Target, Pathogenicity locus: MQQRTALPFPPPSRYIPPMSKTESIRNLKRIPGVGPSLSEDLYRLGFTSVSALADQDPQAMYDRLMELEGCHVDRCVLYVFRCAVYFASETQHDPARLKWWNWKDQS

Starting minibinder, 81 residues: GLPEEIIRRIIEFFRKDPDLKPHLRFIVKYGGLEEEENLRSSARQVKDMFELPDDAVEDAKRVLKMFLEDPKLFEAVLAAQ

Modelled complex:
């Protein structure tokens, strides 16, 4: 059976391939307060997309990042992670809760 | 000037919510403000954090650059009453 050569750009065979690191970083940067540094950190923690953050534990993420860094990480990163999990977990968002500084410790 | 007005607004907001001081310090120190994409993103955060008008983003960028380039000024702003 002779295989026919497809036109210059053959279609994807079956499924969308897994995201590249570059695509993952771009996706993660959609999160409020997440820029190049924190998107890289989230990727190092094993999160390849915003959807992967849904229902995750922000405290565990923060603790794990400090373990990876081997040093203290600014507590504002925990606030960004709280906001990030909220962003990923809900389909509709209160605009005030998309401001990561509103996720500071209370009282 | 417009940067001066933004700085005065920042100081006013510190009185209402002192936790904004460490939050602004985080943006200035860890925001990677040397890169334009980060500077622009951080200016929008400052605009929202201190309830500035939408058209103040460019002036907020100037203020953030001032804080990055003049740490003594920034510390004075954080210490202002």
């Amino acid at each position: 059976m002779q295989q026919r050569t497809a036109l210059p750009f053959p279609p994807p065979s079956r499924y969308i391939p897994p995201m590249s690191k570059t695509e993952s970083i771009r996706n993660l940067k959609r999160i409020p307060g997440v820029g190049p540094s924190l998107s890289e950190d989230l990727y190092r923690l094993g999160f390849t997309s915003v959807s992967a953050l849904a229902d995750q534990d922000p405290q565990a993420m923060y603790d794990r990042l400090m373990e990876l860094e081997g040093c203290h990480v600014d507590r504002c990163v925990l606030y960004v992670f709280r906001c990030a999990v909220y962003f990923a977990s809900e389909t509709q968002h209160d605009p005030a809760r998309l401001k990561w500084w509103n996720w500071k410790d209370q009282s | 000037g417009l940067p001066e007005e933004i700085i005065r607004r920042i100081i006013e907001f510190f009185r209402k919510d002192p936790d904004l001081k460490p939050h602004l310090r985080f943006i200035v120190k860890y925001g990677g403000l040397e890169e334009e994409e980060n500077l622009r993103s951080s200016a929008r955060q400052v605009k929202d954090m201190f309830e500035l008008p939408d058209d103040a983003v460019e002036d907020a960028k100037r203020v953030l650059k001032m804080f990055l380039e003049d740490p003594k000024l920034f510390e004075a702003v954080l210490a202002a009453q």

The binder's second and third helices surround target Trp100 and Trp101. Binder Phe26 also reaches target Cys76 and Val77, while binder Asp17 and Asp19 pair with target Lys104. All structures and binding effects here are computed, not measured.

## Variant 1

Q: Binder Asp19 salt-bridges target Lys104, and binder Phe26 rests against target Asp74, Cys76, Val77 and Trp100. Would changing aspartate 19 to asparagine and phenylalanine 26 to asparagine give me a better binder?

A: No, a far worse one is predicted, with no reliable placement. Losing a charge and a ring probably weakens both patches. The start remains the running best.

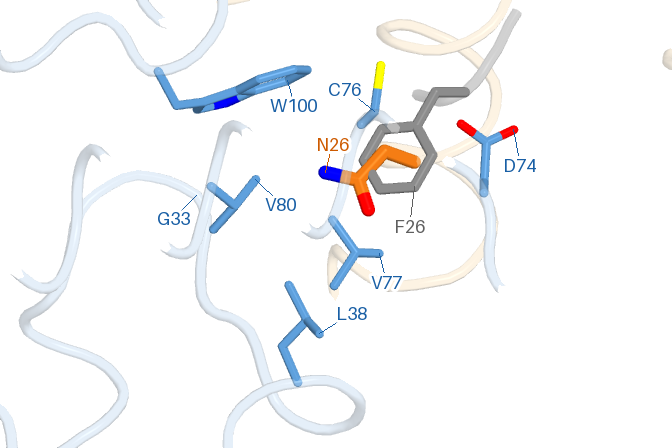
Phenylalanine 26 to asparagine (old side chain gray, new orange) near target Cys76, Val77 and Trp100 (blue). Here and below, any dashes link polar atoms that lie close in one sampled model; only those that persist from model to model count as bonds in the text.

## Variant 2

Q: Binder Phe26 touches target Trp100, to which binder Gln45 hydrogen-bonds. Do phenylalanine 26 to valine and glutamine 45 to methionine leave the target more firmly bound?

A: No, far less firmly in the prediction, and both are dropped. No dependable pose emerges. Valine may be too short, and methionine cannot reproduce glutamine's hydrogen bonding.

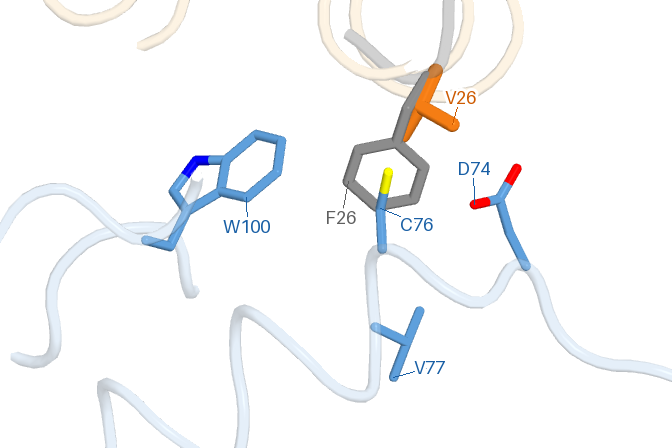
Phenylalanine 26 to valine, overlaid on the earlier pose, near target Val77 and Trp100.

## Variant 3

Q: Binder Ser41, in helix 3, has no steady target contact. What is the expected outcome of serine 41 to lysine?

A: Probably improved binding, making this the running best. Lysine hydrogen-bonds to the backbone of target Lys29 and Val34, apparently reaching carbonyl oxygens that serine cannot.

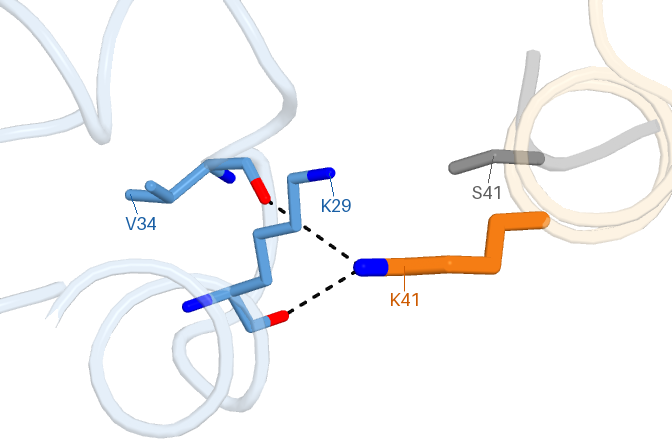
Serine 41 to lysine with target Lys29 and Val34.

## Variant 4

Q: Binder Asp17, in a loop, and Asp19, in helix 2, both salt-bridge target Lys104. Do aspartate 17 to methionine and aspartate 19 to histidine weaken binding, as my colleague thinks?

A: Yes, predicted binding falls sharply, and neither is kept. Histidine still touches target Lys104, and binder His23 gains target Tyr79, but losing both salt bridges likely outweighs this.

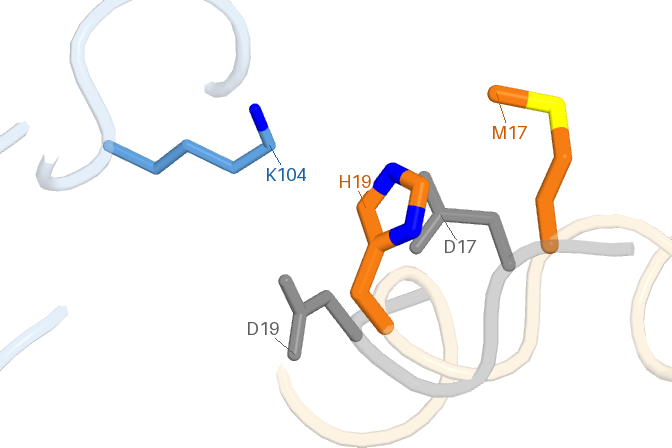
Aspartate 17 to methionine and aspartate 19 to histidine with target Lys104.

## Variant 5

Q: Binder Pro22 grazes target Cys76, and binder Gln45 contacts both target tryptophans. Would ordering proline 22 to phenylalanine with glutamine 45 to tryptophan give me a better binder?

A: No, a far worse one is predicted, so the running best stands. The pose is uncertain; the large rings may crowd the interface.

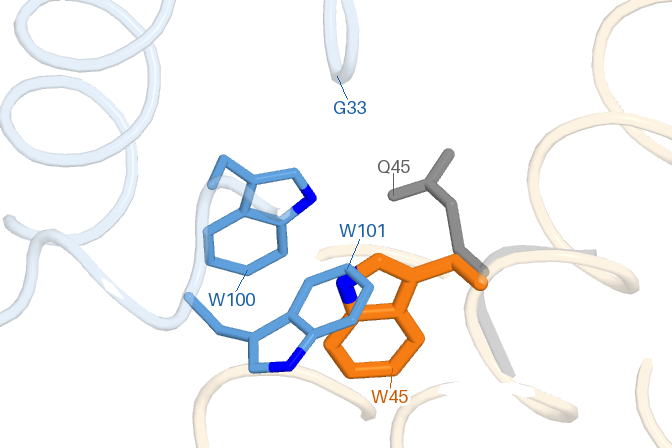
Glutamine 45 to tryptophan, overlaid on the earlier pose, near target Gly33, Trp100 and Trp101.

## Variant 6

Q: Binder Gly31 brushes target Pro36, and binder Asp48 lies against target Lys99 and Trp101. Do glycine 31 to glutamine and aspartate 48 to asparagine hold the target more firmly?

A: No, less firmly as modelled, and both are dropped. Glutamine hydrogen-bonds to target Gly33's backbone and asparagine keeps aspartate's contacts, but binder Phe26 loses target Val77. That loss, or the missing charge beside target Lys99, may be responsible.

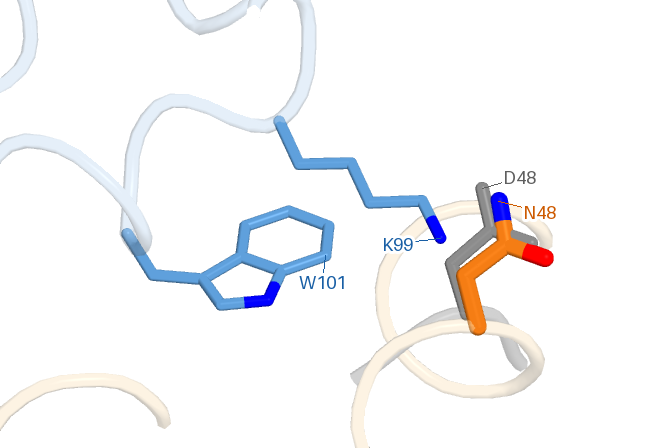
Aspartate 48 to asparagine with target Lys99 and Trp101.

## Variant 7

Q: Binder Ser42, in helix 3, makes no lasting target contact. What is expected from serine 42 to phenylalanine?

A: Probably unchanged binding, so serine stays. The ring covers target Gly33 and Gly35, binder Phe26 gains target Leu38, and binder Lys41 bonds to target Ile31's backbone. Extra contacts need not bring a gain.

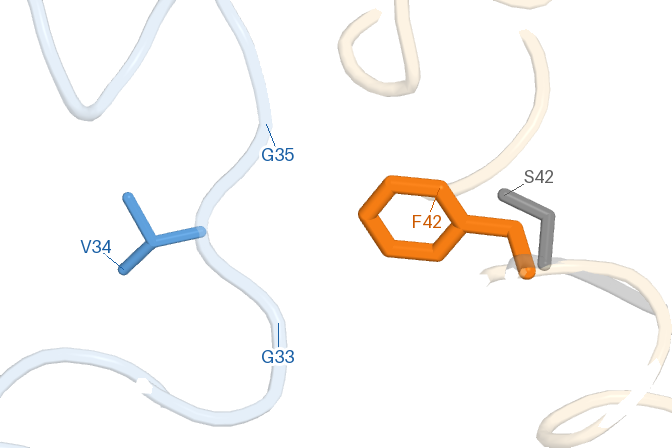
Serine 42 to phenylalanine with target Gly33, Val34 and Gly35.

## Variant 8

Q: Neither binder Arg40 nor Ser42 steadily touches the target. Is my colleague right that arginine 40 to glutamate with serine 42 to phenylalanine binds more poorly?

A: No, it is predicted to bind more strongly, and both are kept. The ring's contacts recur, and target Lys29 gains a salt bridge from binder Glu37 and a hydrogen bond from binder Asn38. Since phenylalanine alone is neutral, glutamate likely contributes, perhaps by making helix 3 more attractive to that lysine without touching it.

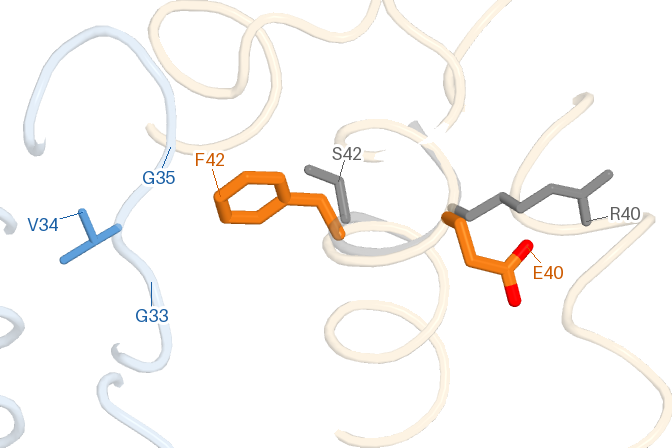
Arginine 40 to glutamate and serine 42 to phenylalanine with target Gly33, Val34 and Gly35.

## Variant 9

Q: Binder Pro22 skims target Cys76, and binder Asn38 meets target Lys29 and Pro36. Would proline 22 to aspartate with asparagine 38 to aspartate give me a better binder?

A: Yes, a better one is predicted, and both carry forward. Binder Asp38 takes over Glu37's salt bridge to target Lys29, binder Asp22 stays peripheral, and binder Tyr30 settles against target Leu38, Asp74 and Val77. Charge pairing or packing may help, but neither replacement is isolated.

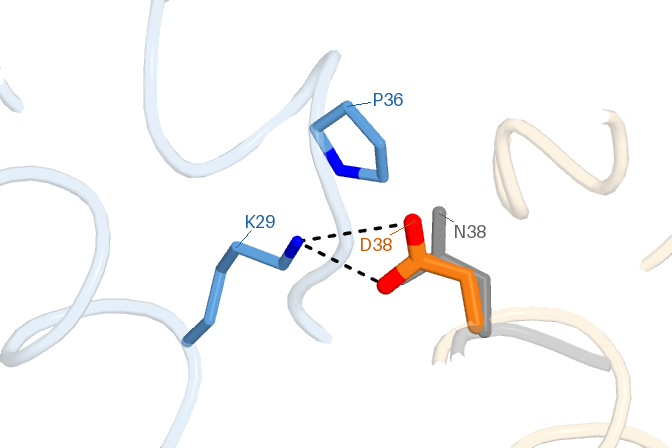
Asparagine 38 to aspartate with target Lys29 and Pro36.

## Variant 10

Q: Binder Leu20 and Val28, in helix 2, lack steady target contacts. Do leucine 20 to alanine and valine 28 to methionine leave the target more firmly bound?

A: Yes, more firmly as computed, and both join the running best. Neither new residue engages the target, so contacts do not explain the gain.

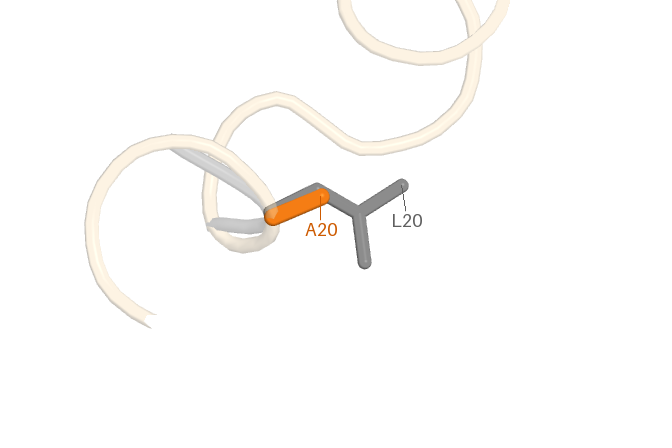
Leucine 20 to alanine, with no target residue near enough to draw.

## Variant 11

Q: Binder His23 leans on both target tryptophans, and binder Phe26 on target Leu38, Cys76, Val77, Val80 and Trp100. What is expected from histidine 23 to tyrosine with phenylalanine 26 to glutamate?

A: Probably greatly diminished binding, so neither stays. No convincing pose forms, plausibly because burying a charge in that hydrophobic patch is costly, though tyrosine's bulk could also matter.

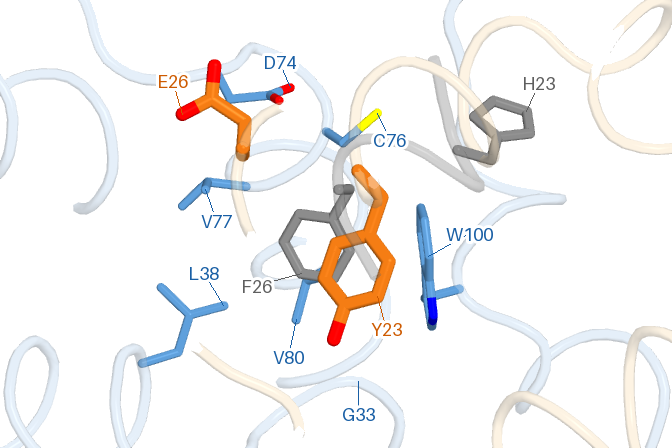
Histidine 23 to tyrosine and phenylalanine 26 to glutamate, overlaid on the earlier pose, near target Leu38, Val77 and Trp100.

## Variant 12

Q: Binder Glu37 now lacks a steady target partner, while binder Asp48 touches target Lys99 and Trp101. Do glutamate 37 to phenylalanine and aspartate 48 to asparagine weaken binding, as my colleague believes?

A: Yes, greatly in the prediction, and both are discarded. The placement is unreliable. Removing two negative charges may reduce attraction to this lysine-bearing site.

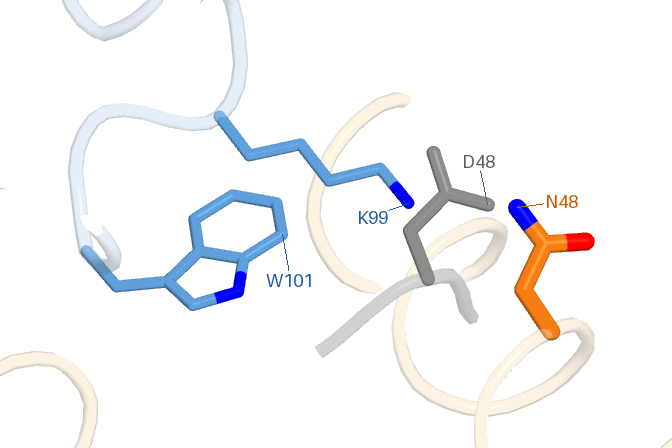
Aspartate 48 to asparagine, overlaid on the earlier pose, near target Lys99 and Trp101.

## Variant 13

Q: Binder Asp22 only grazes target Cys76. Would ordering aspartate 22 to valine give me a better binder?

A: No, a far worse one is predicted, with no trustworthy pose, so aspartate stays. The faint contact cannot explain this. Branched valine may suit this early part of helix 2 less than proline or aspartate does.

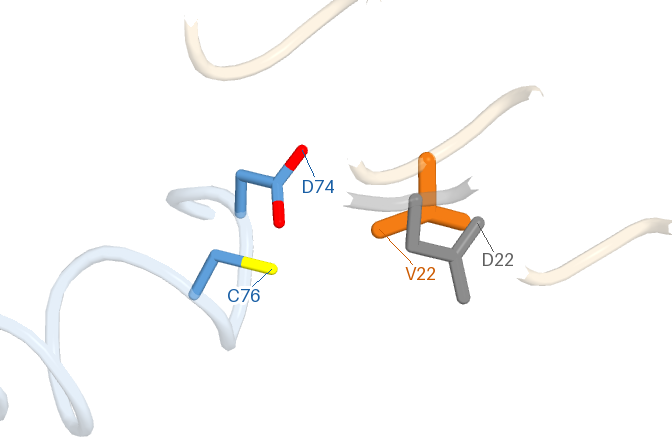
Aspartate 22 to valine with target Asp74 and Cys76.

## Variant 14

Q: Binder Asp17 pairs with target Lys104, and binder Tyr30 covers target Leu38, Asp74 and Val77. Do aspartate 17 to tyrosine and tyrosine 30 to serine hold the target more firmly?

A: No, far less firmly as modelled, and neither is kept. The salt bridge disappears and serine merely brushes target Ser37 and Leu38. Binder Asp19 and Phe42 also lose packing against target Lys104 and Gly33, respectively. These losses probably add up.

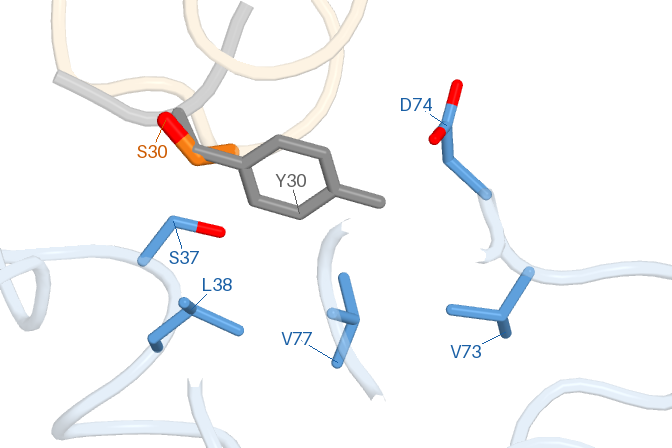
Tyrosine 30 to serine with target Ser37, Leu38, Asp74 and Val77.

## Variant 15

Q: Binder Phe42 lies over target Gly33 and Gly35. What is the expected outcome of phenylalanine 42 to serine?

A: Probably unchanged binding, and phenylalanine stays. The glycine contacts vanish, as do those of binder Ile27 with target Trp100 and binder Tyr30 with target Asp74. The ring appears dispensable.

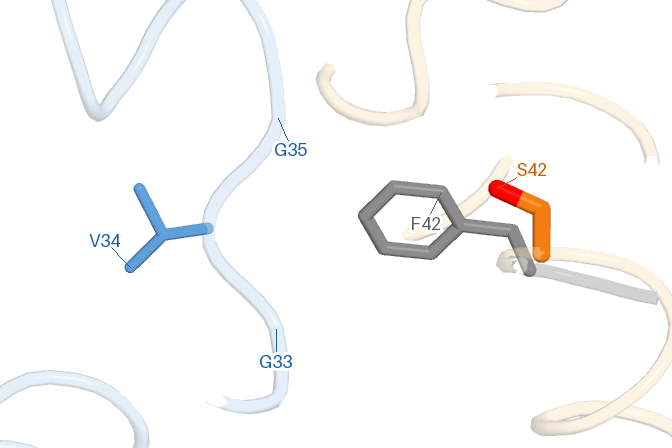
Phenylalanine 42 to serine with target Gly33, Val34 and Gly35.

## Variant 16

Q: Binder Tyr30 contacts target Leu38, Asp74 and Val77, and binder Met49 both target tryptophans. Is my colleague right that tyrosine 30 to phenylalanine with methionine 49 to arginine binds more poorly?

A: Yes, far more poorly by prediction, so the running best stands. No clear pose emerges. Arginine's charge may disrupt nonpolar packing, or tyrosine's hydroxyl may matter.

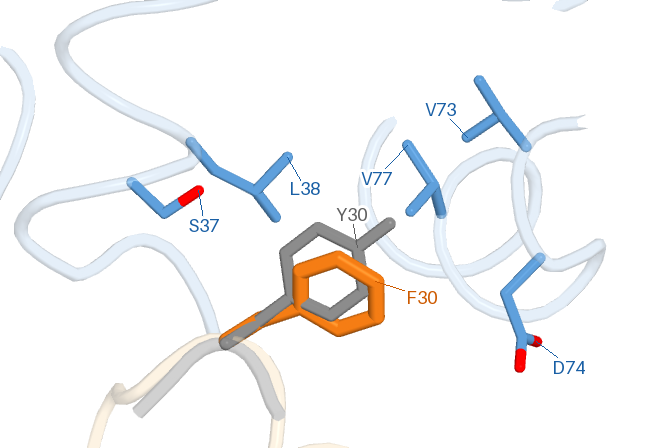
Tyrosine 30 to phenylalanine with target Leu38, Asp74 and Val77.

## Variant 17

Q: Binder His23 touches both target tryptophans, and binder Lys41 bonds to the backbone of target Lys29, Ile31 and Val34. Would histidine 23 to aspartate with lysine 41 to tyrosine give me a better binder?

A: No, a far worse one is predicted, and both are dropped. The pose is unresolved. Aspartate offers less packing surface, and tyrosine probably cannot bridge three carbonyls.

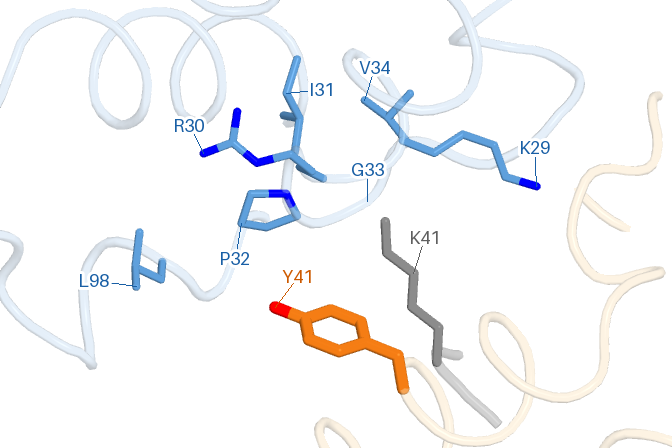
Lysine 41 to tyrosine, overlaid on the earlier pose, near target Lys29, Ile31 and Val34.

## What the target wants

The overall best is variant 10, predicted to bind far better than the start: GLPEEIIRRIIEFFRKDPDAKDHLRFIMKYGGLEEEEDLEKFARQVKDMFELPDDAVEDAKRVLKMFLEDPKLFEAVLAAQ

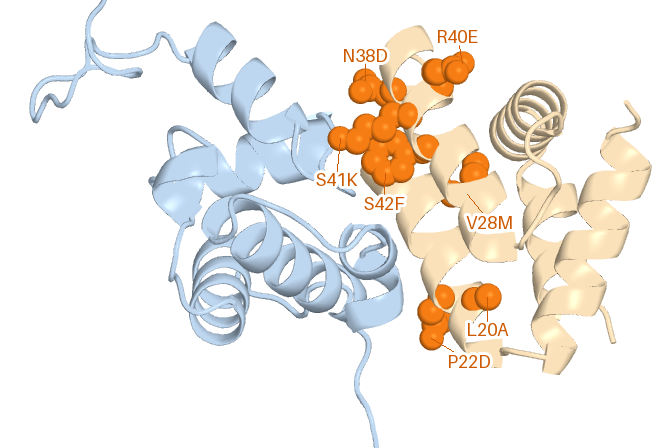
The final complex, with target pale blue, binder pale orange and side chains differing from the start as orange spheres.

The predictions favor binder rings, Phe26 and Tyr30, against the target's Leu38 and Val77 patch, with binder His23, Ile27, Gln45 and Met49 enclosing target Trp100 and Trp101. Around this core, they favor aspartates facing target lysines: binder 17 and 19 at Lys104, 38 at Lys29, and 48 at Lys99. Binder Lys41, reaching the target backbone, is the clearest single gain.

Binder Ala20, Asp22, Met28 and Glu40 arrive in favorable pairs despite little direct contact, and position 42 accepts serine or phenylalanine. The predictions disfavor valine at 22 and, on evidence from paired replacements, removing the acids, shrinking the core rings, or adding charge or bulk to the core.